# Antibody Fv variants against an allene oxide cyclase barrel-like protein

The target is an allene oxide cyclase barrel-like domain-containing protein from Nocardioidaceae, and the sequence used may be a single domain of it. The site lies mainly on strands, with adjoining loops, and presents both nonpolar and charged side chains.

Target sequence: MAVMAVGSTGPAQGSGARQAAGSTVRVYSTNTEESFVDVANDGPGLGDMFVFRSNLARGGHRVGHTGVVCTITSAHHDESQCLGSAKINGQGELTIQGLIAGNPKSFSFAITGGTGAYEGAQGTLTVYEVSNKVERLTFTITH

Starting antibody Fv: VH: QVQLVQSGAEVKKPGASVKVSCKAFGYSFLTHLMHWVRQAPGQGLEWVGWINPYFEKTNYAQKFQGRVTMTRDTSISTAYMELSRLRSDDTAVYYCARHDGNRNRLDIWGQGTMVTVSS VL: DIQMTQSPSSVSASVGDRVTIACRASETIESYLNWYQQRPGKAPQLLIYAASRLQSGVPSRFSGSGSGTDFTLTINSLQPEDFATYYCQQHEEGIVTFGGGTKLEIK

Predicted complex (target, then binder):
Amino acid sequence: MAVMAVGSTGPAQGSGARQAAGSTVRVYSTNTEESFVDVANDGPGLGDMFVFRSNLARGGHRVGHTGVVCTITSAHHDESQCLGSAKINGQGELTIQGLIAGNPKSFSFAITGGTGAYEGAQGTLTVYEVSNKVERLTFTITH
Amino acid sequence: QVQLVQSGAEVKKPGASVKVSCKAFGYSFLTHLMHWVRQAPGQGLEWVGWINPYFEKTNYAQKFQGRVTMTRDTSISTAYMELSRLRSDDTAVYYCARHDGNRNRLDIWGQGTMVTVSS
Amino acid sequence: DIQMTQSPSSVSASVGDRVTIACRASETIESYLNWYQQRPGKAPQLLIYAASRLQSGVPSRFSGSGSGTDFTLTINSLQPEDFATYYCQQHEEGIVTFGGGTKLEIK
Repeated sequence: MAVMAVGSTGPAQGSGARQAAGSTVRVYSTNTEESFVDVANDGPGLGDMFVFRSNLARGGHRVGHTGVVCTITSAHHDESQCLGSAKINGQGELTIQGLIAGNPKSFSFAITGGTGAYEGAQGTLTVYEVSNKVERLTFTITH
Repeated sequence: QVQLVQSGAEVKKPGASVKVSCKAFGYSFLTHLMHWVRQAPGQGLEWVGWINPYFEKTNYAQKFQGRVTMTRDTSISTAYMELSRLRSDDTAVYYCARHDGNRNRLDIWGQGTMVTVSS
Repeated sequence: DIQMTQSPSSVSASVGDRVTIACRASETIESYLNWYQQRPGKAPQLLIYAASRLQSGVPSRFSGSGSGTDFTLTINSLQPEDFATYYCQQHEEGIVTFGGGTKLEIK
């Protein structure tokens, strides 16, 4: 299953990469592993986690992978806090975090840093559900 | 005891639809994907698709896209697979199987539901 | 989609024999490969996951090996209850693919 789902808000205006000194990394994500960690073994509740690993592709070629953990921070509002990293082969890692509620088609996380080629990275990851198994990830990086 | 219990055998005519149920016992239904796998008489296993019961998201094998619908009822811990526009080569045993995401495996299988499509 | 090719399609063997069943993926699946046993008239049952890890309750005469594209299931000292069909299975990128199966018949 794709990591994330449909959102009602329009994409953030992350198109600043066309005009700014920053850069854009666009890859397609397909989950390879996923699990729900049910701490109390009583169904989804506060403190439980969704755990994902995905392959990243560009132009039909595998170019990296992700690891993401989303912890339920409100069962009443169906909301989770997510933290994750994307490793881009030969380049470095980008780190991300943010809140997600429900099952949105599009949403955004903050880029909180990076390593290697991405050291000092800031900006926005925009995630768009292309299909039930594939998400398009657009890292709009500023420094 | 973790188990999956499926609905009984079905006999259908070509062009009809069938809806098979799979009731989960002994674990939290919402926390595992549910797969559907079929097996025609004397043939191998063929993956039909999965449903994520938490988000009610699905992924279907391309062969079944447009003819299969997977749903669930969380109040009774039950997954459903509906296959429409049946034809004779849809005759098969249909299994549900739980996905253990921690180890990426199909660890618990239902007993199977025979669906016979004959004119 | 990734194609899974199993060989042989069938094999006859005697109790006590060593049997090896092969499974090949059309592209690398790392170690995301599982093996299932299906006895006649029964649902499949998981034997091995992650290419080489035995499922709880599976006898140690079963073993799995391989990574990337080439995988094997080995049964040492074949027992009468091992008469079954064996399937390999991959799950990557949200898609499940089974091999065609290997029918193991006891002489």

Binder residues carry the prefix H: for the heavy chain or L: for the light chain, and target residues have none. Numbering is sequential along each chain and follows no antibody scheme. All structures and changes in binding are computed, and none is confirmed by measurement. Each round makes one substitution in the best design so far, which is replaced only when the variant is predicted to bind better.

## CDR-H1 and CDR-L1

Round 1 makes H:L30→S in CDR-H1, where the leucine rests against P44 in a target loop. In silico, affinity declines relative to the starting design. The variant cannot be placed reliably on the target, but a polar hydroxyl is plausibly a poor partner for the nonpolar proline ring.

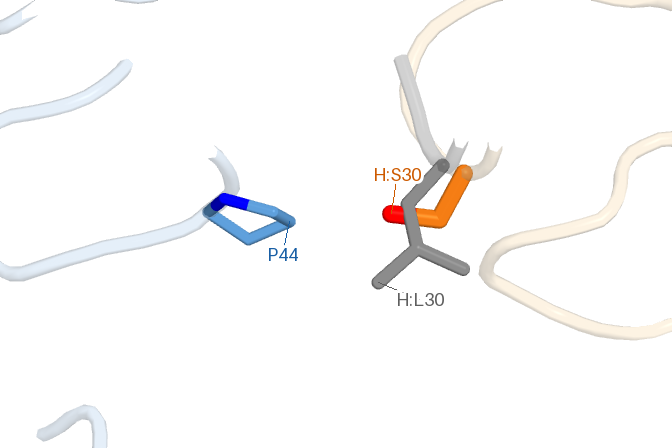
H:L30→S beside P44, with the old side chain in gray, the new one in orange and the target in blue. Only one of the repeated predictions is pictured each time, with dashes for its possible hydrogen bonds; the discussion ignores those that don't recur across predictions.

Round 2 makes L:Y32→H in CDR-L1, replacing a tyrosine that both lies against E33 and hydrogen-bonds to it. In terms of predicted binding, this is a step backward. The modelled pose is uncertain, though the shorter histidine may be unable to reach E33 as the tyrosine does.

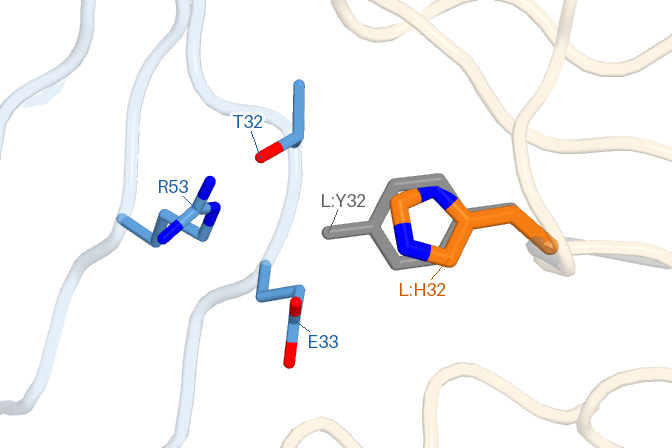
L:Y32→H laid onto the earlier design's pose, with target residues T32, E33 and R53.

Round 3 returns to the leucine on P44 with H:L30→A. The binder is expected to bind about as before, and the substitution is not carried forward. Alanine still meets P44, although H:K57 loses its contact with M1. Taken with the serine result, this suggests that nonpolar character matters more here than size.

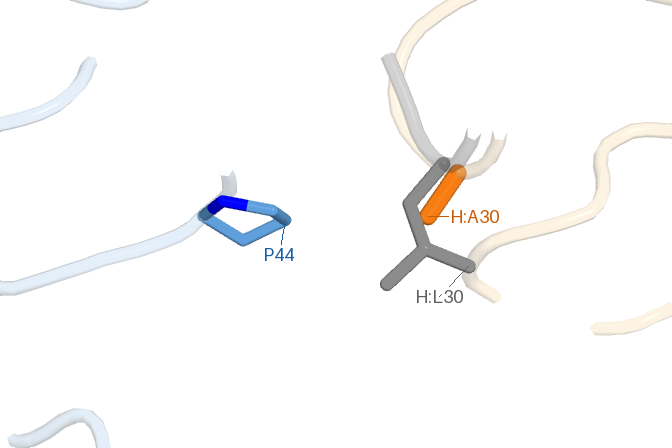
H:L30→A beside target residue P44.

## CDR-H2 and the light-chain loops

Round 4 makes H:F55→H in CDR-H2, where the phenyl ring sits against M1, F50 and N103. The substitution is predicted to weaken the interaction. No dependable structure emerges, but a smaller, more polar ring probably suits the methionine and phenylalanine less well.

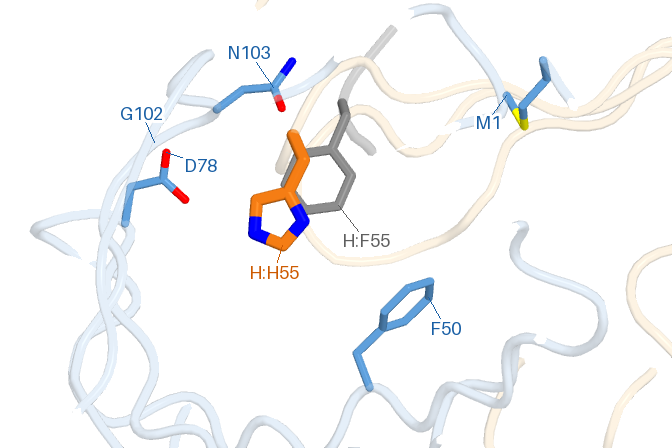
H:F55→H among target residues M1, F50, D78, G102 and N103.

Round 5 makes L:E93→N in CDR-L3, at a glutamate that only grazes T30, N31, T32, N55 and K133. The variant's computed binding underperforms the best design so far, and its contacts are unresolved. Asparagine removes a negative charge, which may cost a longer-range attraction to basic target residues such as K133.

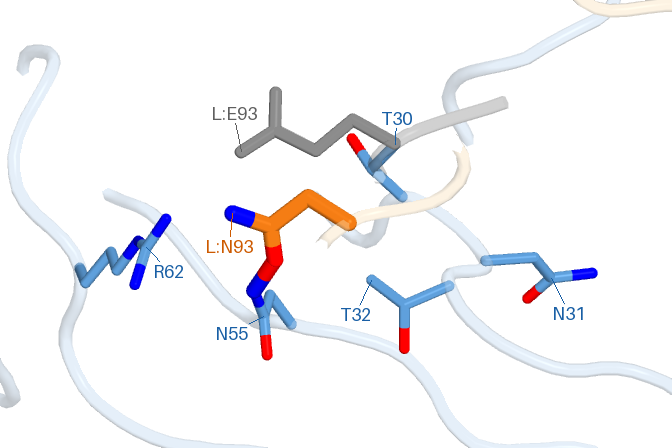
L:E93→N with target residues T30, N31, T32, N55 and R62.

Round 6 makes H:F55→L, again replacing the ring that meets M1, F50 and N103. The predicted outcome, compared with the best design so far, is a loss. The variant has no reliable pose. Since leucine is also nonpolar, hydrophobicity alone seems insufficient, and the size or flat face of the phenyl ring may matter.

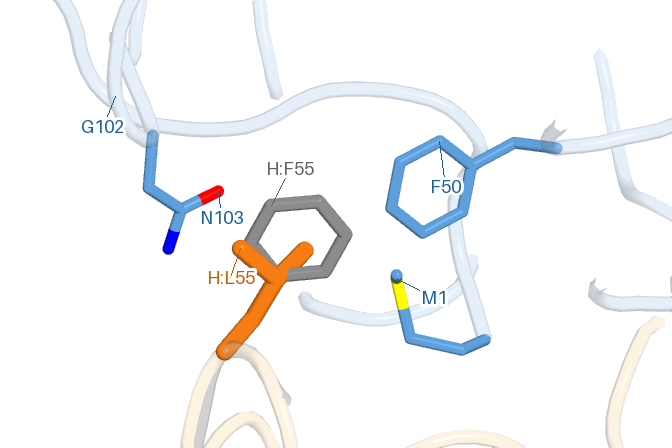
H:F55→L laid onto the earlier design's pose, with target residues M1, F50, G102 and N103.

Round 7 makes L:I95→P in CDR-L3, where isoleucine leans on K133. In silico, affinity falls below that of the best design so far. The bound arrangement is uncertain, but proline restricts the backbone and lacks an amide hydrogen, so it may distort the loop.

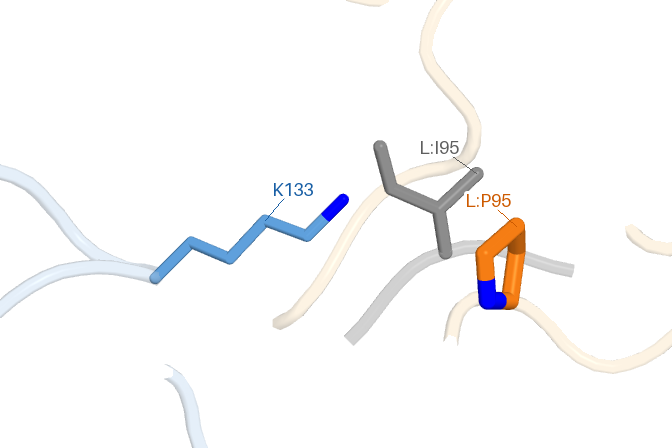
L:I95→P beside target residue K133.

Round 8 makes L:E30→Y in CDR-L1, at a glutamate that forms a salt bridge with R62. For modelled binding, the substitution is a setback. The tyrosine cannot be positioned with confidence, but a neutral side chain cannot keep the ion pair, which is the likely cost.

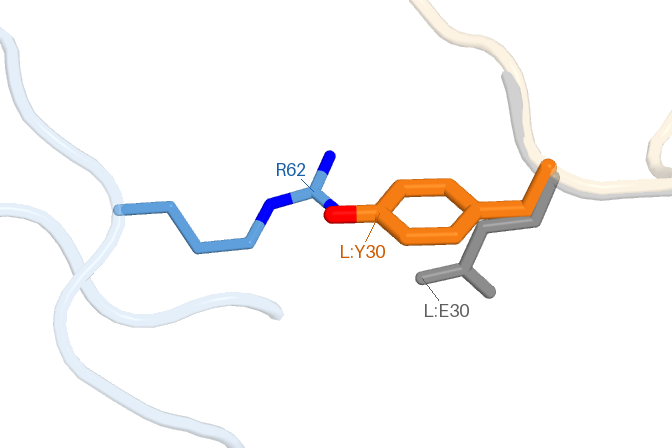
L:E30→Y laid onto the earlier design's pose, with target residue R62.

Round 9 makes L:E93→D, shortening the glutamate that brushes T30, N31, T32, N55 and K133. The binder is predicted to engage the target much as before, so glutamate stays. Aspartate keeps these light contacts except the one with K133, and H:K57 comes away from M1. Aspartate and asparagine are similar in size, so their different outcomes point to charge as the useful property.

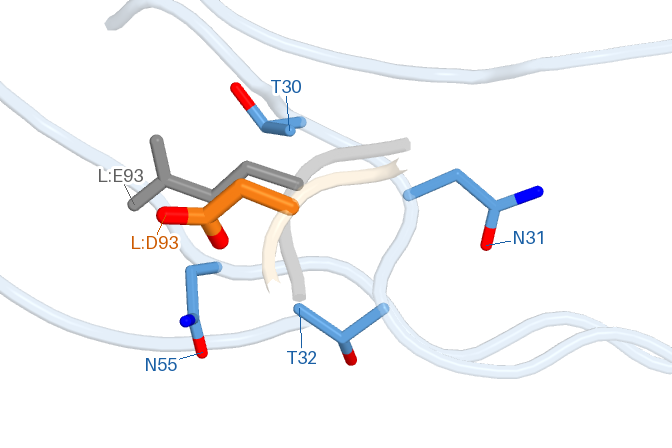
L:E93→D with target residues T30, N31, T32 and N55.

Round 10 makes H:N59→H in CDR-H2, where asparagine has only marginal contact with K133. The change is expected to weaken the interaction. No trustworthy pose is available, and so faint an original contact does not explain the result.

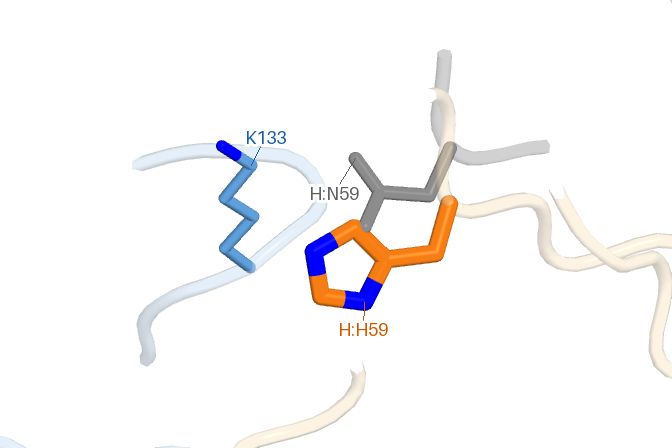
H:N59→H beside target residue K133.

## The surface around target residues T32, E34 and K133

Round 11 makes L:E92→L in CDR-L3, at a glutamate that scarcely reaches T32. The variant's predicted binding outperforms the starting design, and it becomes the best design so far. Leucine settles against T32, while the backbone hydrogen bond between L:G94 and N31 is lost. The gain may come from covering the threonine methyl group, or from removing a charge that has no partner.

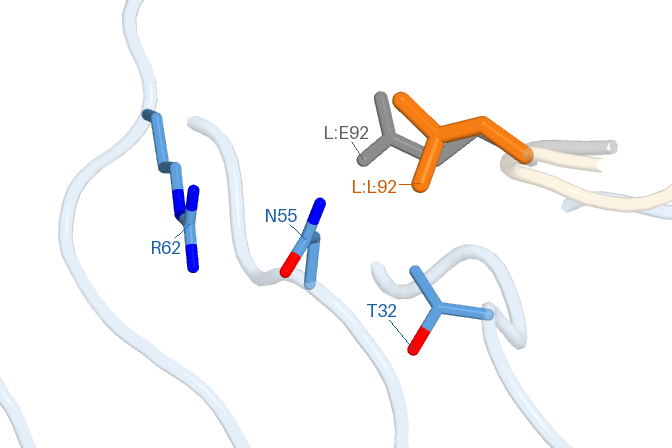
L:E92→L with target residues T32, N55 and R62.

Round 12 makes H:L33→K in CDR-H1. This leucine touches E34 in the starting design but has no steady target contact once L:L92 is present. Against the best design so far, the computed outcome is a gain, and the lysine is kept. It lies along E34 and forms a salt bridge with it, and H:N104 gains a hydrogen bond to the backbone of T32. The likely benefit is that an acidic target residue now faces an opposite charge.

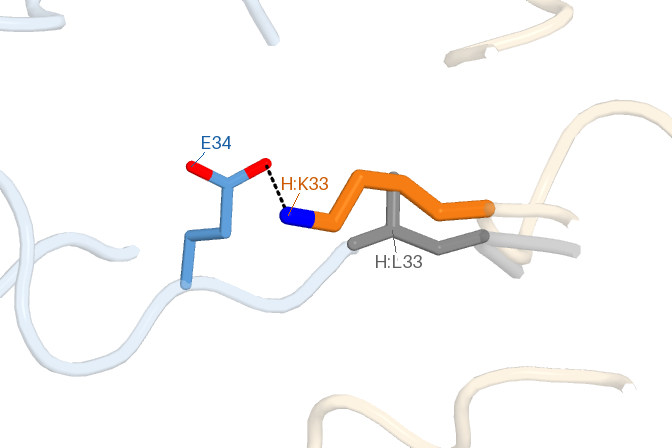
H:L33→K beside target residue E34.

Round 13 makes L:I95→D, replacing the isoleucine that rests on K133. In silico, affinity improves over the best design so far, and this substitution is also carried forward. Aspartate keeps the contact with K133 and adds a salt bridge. Elsewhere, L:E93 gains a hydrogen bond to N55, while H:F55 no longer sits against M1, nor L:L92 against T32. The new polar interactions appear to outweigh the lost packing.

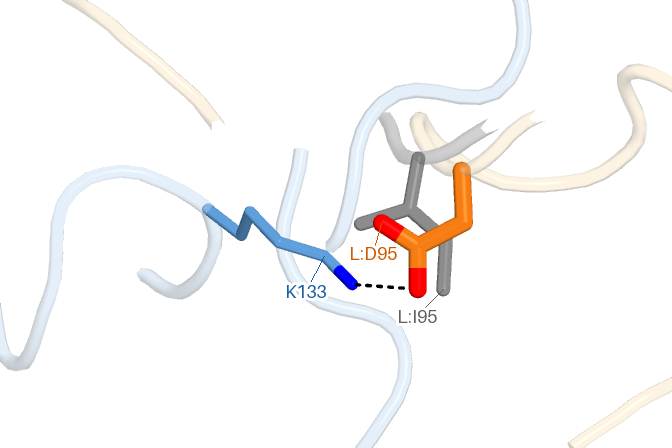
L:I95→D beside target residue K133.

## CDR-H2 and CDR-H3

Round 14 makes H:F55→G, removing the ring that now contacts F50 and N103. In terms of predicted binding, this is a step down from the best design so far. Glycine holds no steady contact with the target, and the hydrogen bond from H:N104 to T32 also disappears. As with histidine and leucine, the likely cause is the loss of a well-fitting phenyl ring.

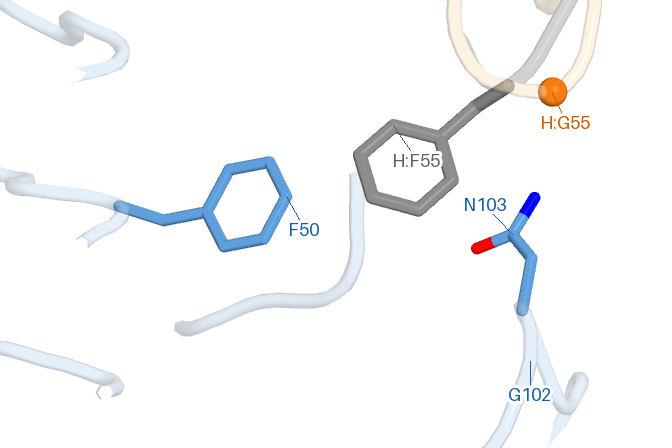
H:F55→G with target residues F50, G102 and N103.

Round 15 makes H:G101→I in CDR-H3, where glycine just skims E34 and S35. The binder is predicted to bind far less readily, and the complex cannot be modelled with confidence. A bulky, branched side chain may not fit so near the target strand, or the loop may need a backbone shape that favors glycine. Either could disturb the hydrogen bonds from neighboring H:N102 to S35.

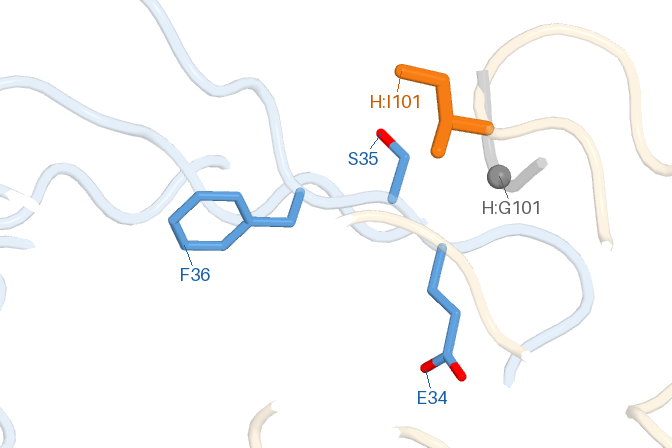
H:G101→I with target residues E34, S35 and F36.

Round 16 makes H:Y54→L in CDR-H2, where tyrosine lies against P44 and F50 and hydrogen-bonds to D78. The variant's modelled binding falls short of the best design so far. Leucine retains only the F50 contact, although L:Y32 gains a hydrogen bond to T32. Tyrosine probably suits this position because its ring spans the nonpolar patch while its hydroxyl reaches the aspartate.

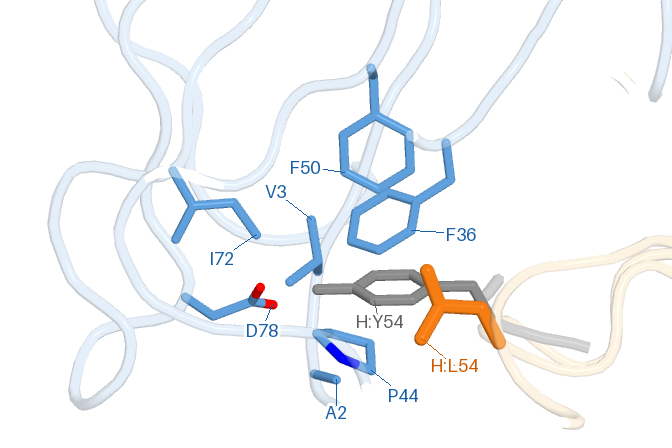
H:Y54→L with target residues including F36, P44, F50, I72 and D78.

## The interface as a whole

The best design overall is the round 13 variant, which carries L:E92→L, H:L33→K and L:I95→D. It is predicted to bind far better than the starting design, and its interface is modelled with confidence.

Final design: VH: QVQLVQSGAEVKKPGASVKVSCKAFGYSFLTHKMHWVRQAPGQGLEWVGWINPYFEKTNYAQKFQGRVTMTRDTSISTAYMELSRLRSDDTAVYYCARHDGNRNRLDIWGQGTMVTVSS VL: DIQMTQSPSSVSASVGDRVTIACRASETIESYLNWYQQRPGKAPQLLIYAASRLQSGVPSRFSGSGSGTDFTLTINSLQPEDFATYYCQQHLEGDVTFGGGTKLEIK

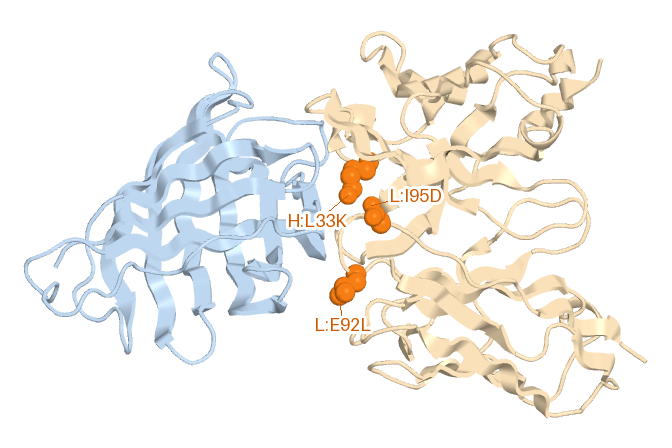
The whole final complex, with the target in pale blue, the binder in pale orange and the side chains that differ from the start as orange spheres.

The predictions favor a binder that meets the target's charges with opposite ones: H:K33 against E34, L:D95 against K133 and L:E30 against R62. They also favor an acidic side chain at L:93, where glutamate and aspartate perform about equally. At L:92, leucine is preferred to glutamate, although its contact with T32 does not persist in the final design.

Aromatic residues carry much of the packing. H:Y54 covers P44 and F50 while bonding to D78, H:F55 meets F50 and N103, and L:Y32 lies on T32 and E33. At H:30, either leucine or alanine supplies a nonpolar contact with P44. H:T31, H:T58, H:N102 and H:N104 add further contacts, but no round tests them.

The changes to avoid, by these predictions, are exchanging those aromatics for smaller side chains, neutralizing L:E30 or L:E93, and placing serine at H:30, histidine at H:59 or proline at L:95. Above all, they favor keeping glycine at H:101, where isoleucine brings a large loss in predicted binding.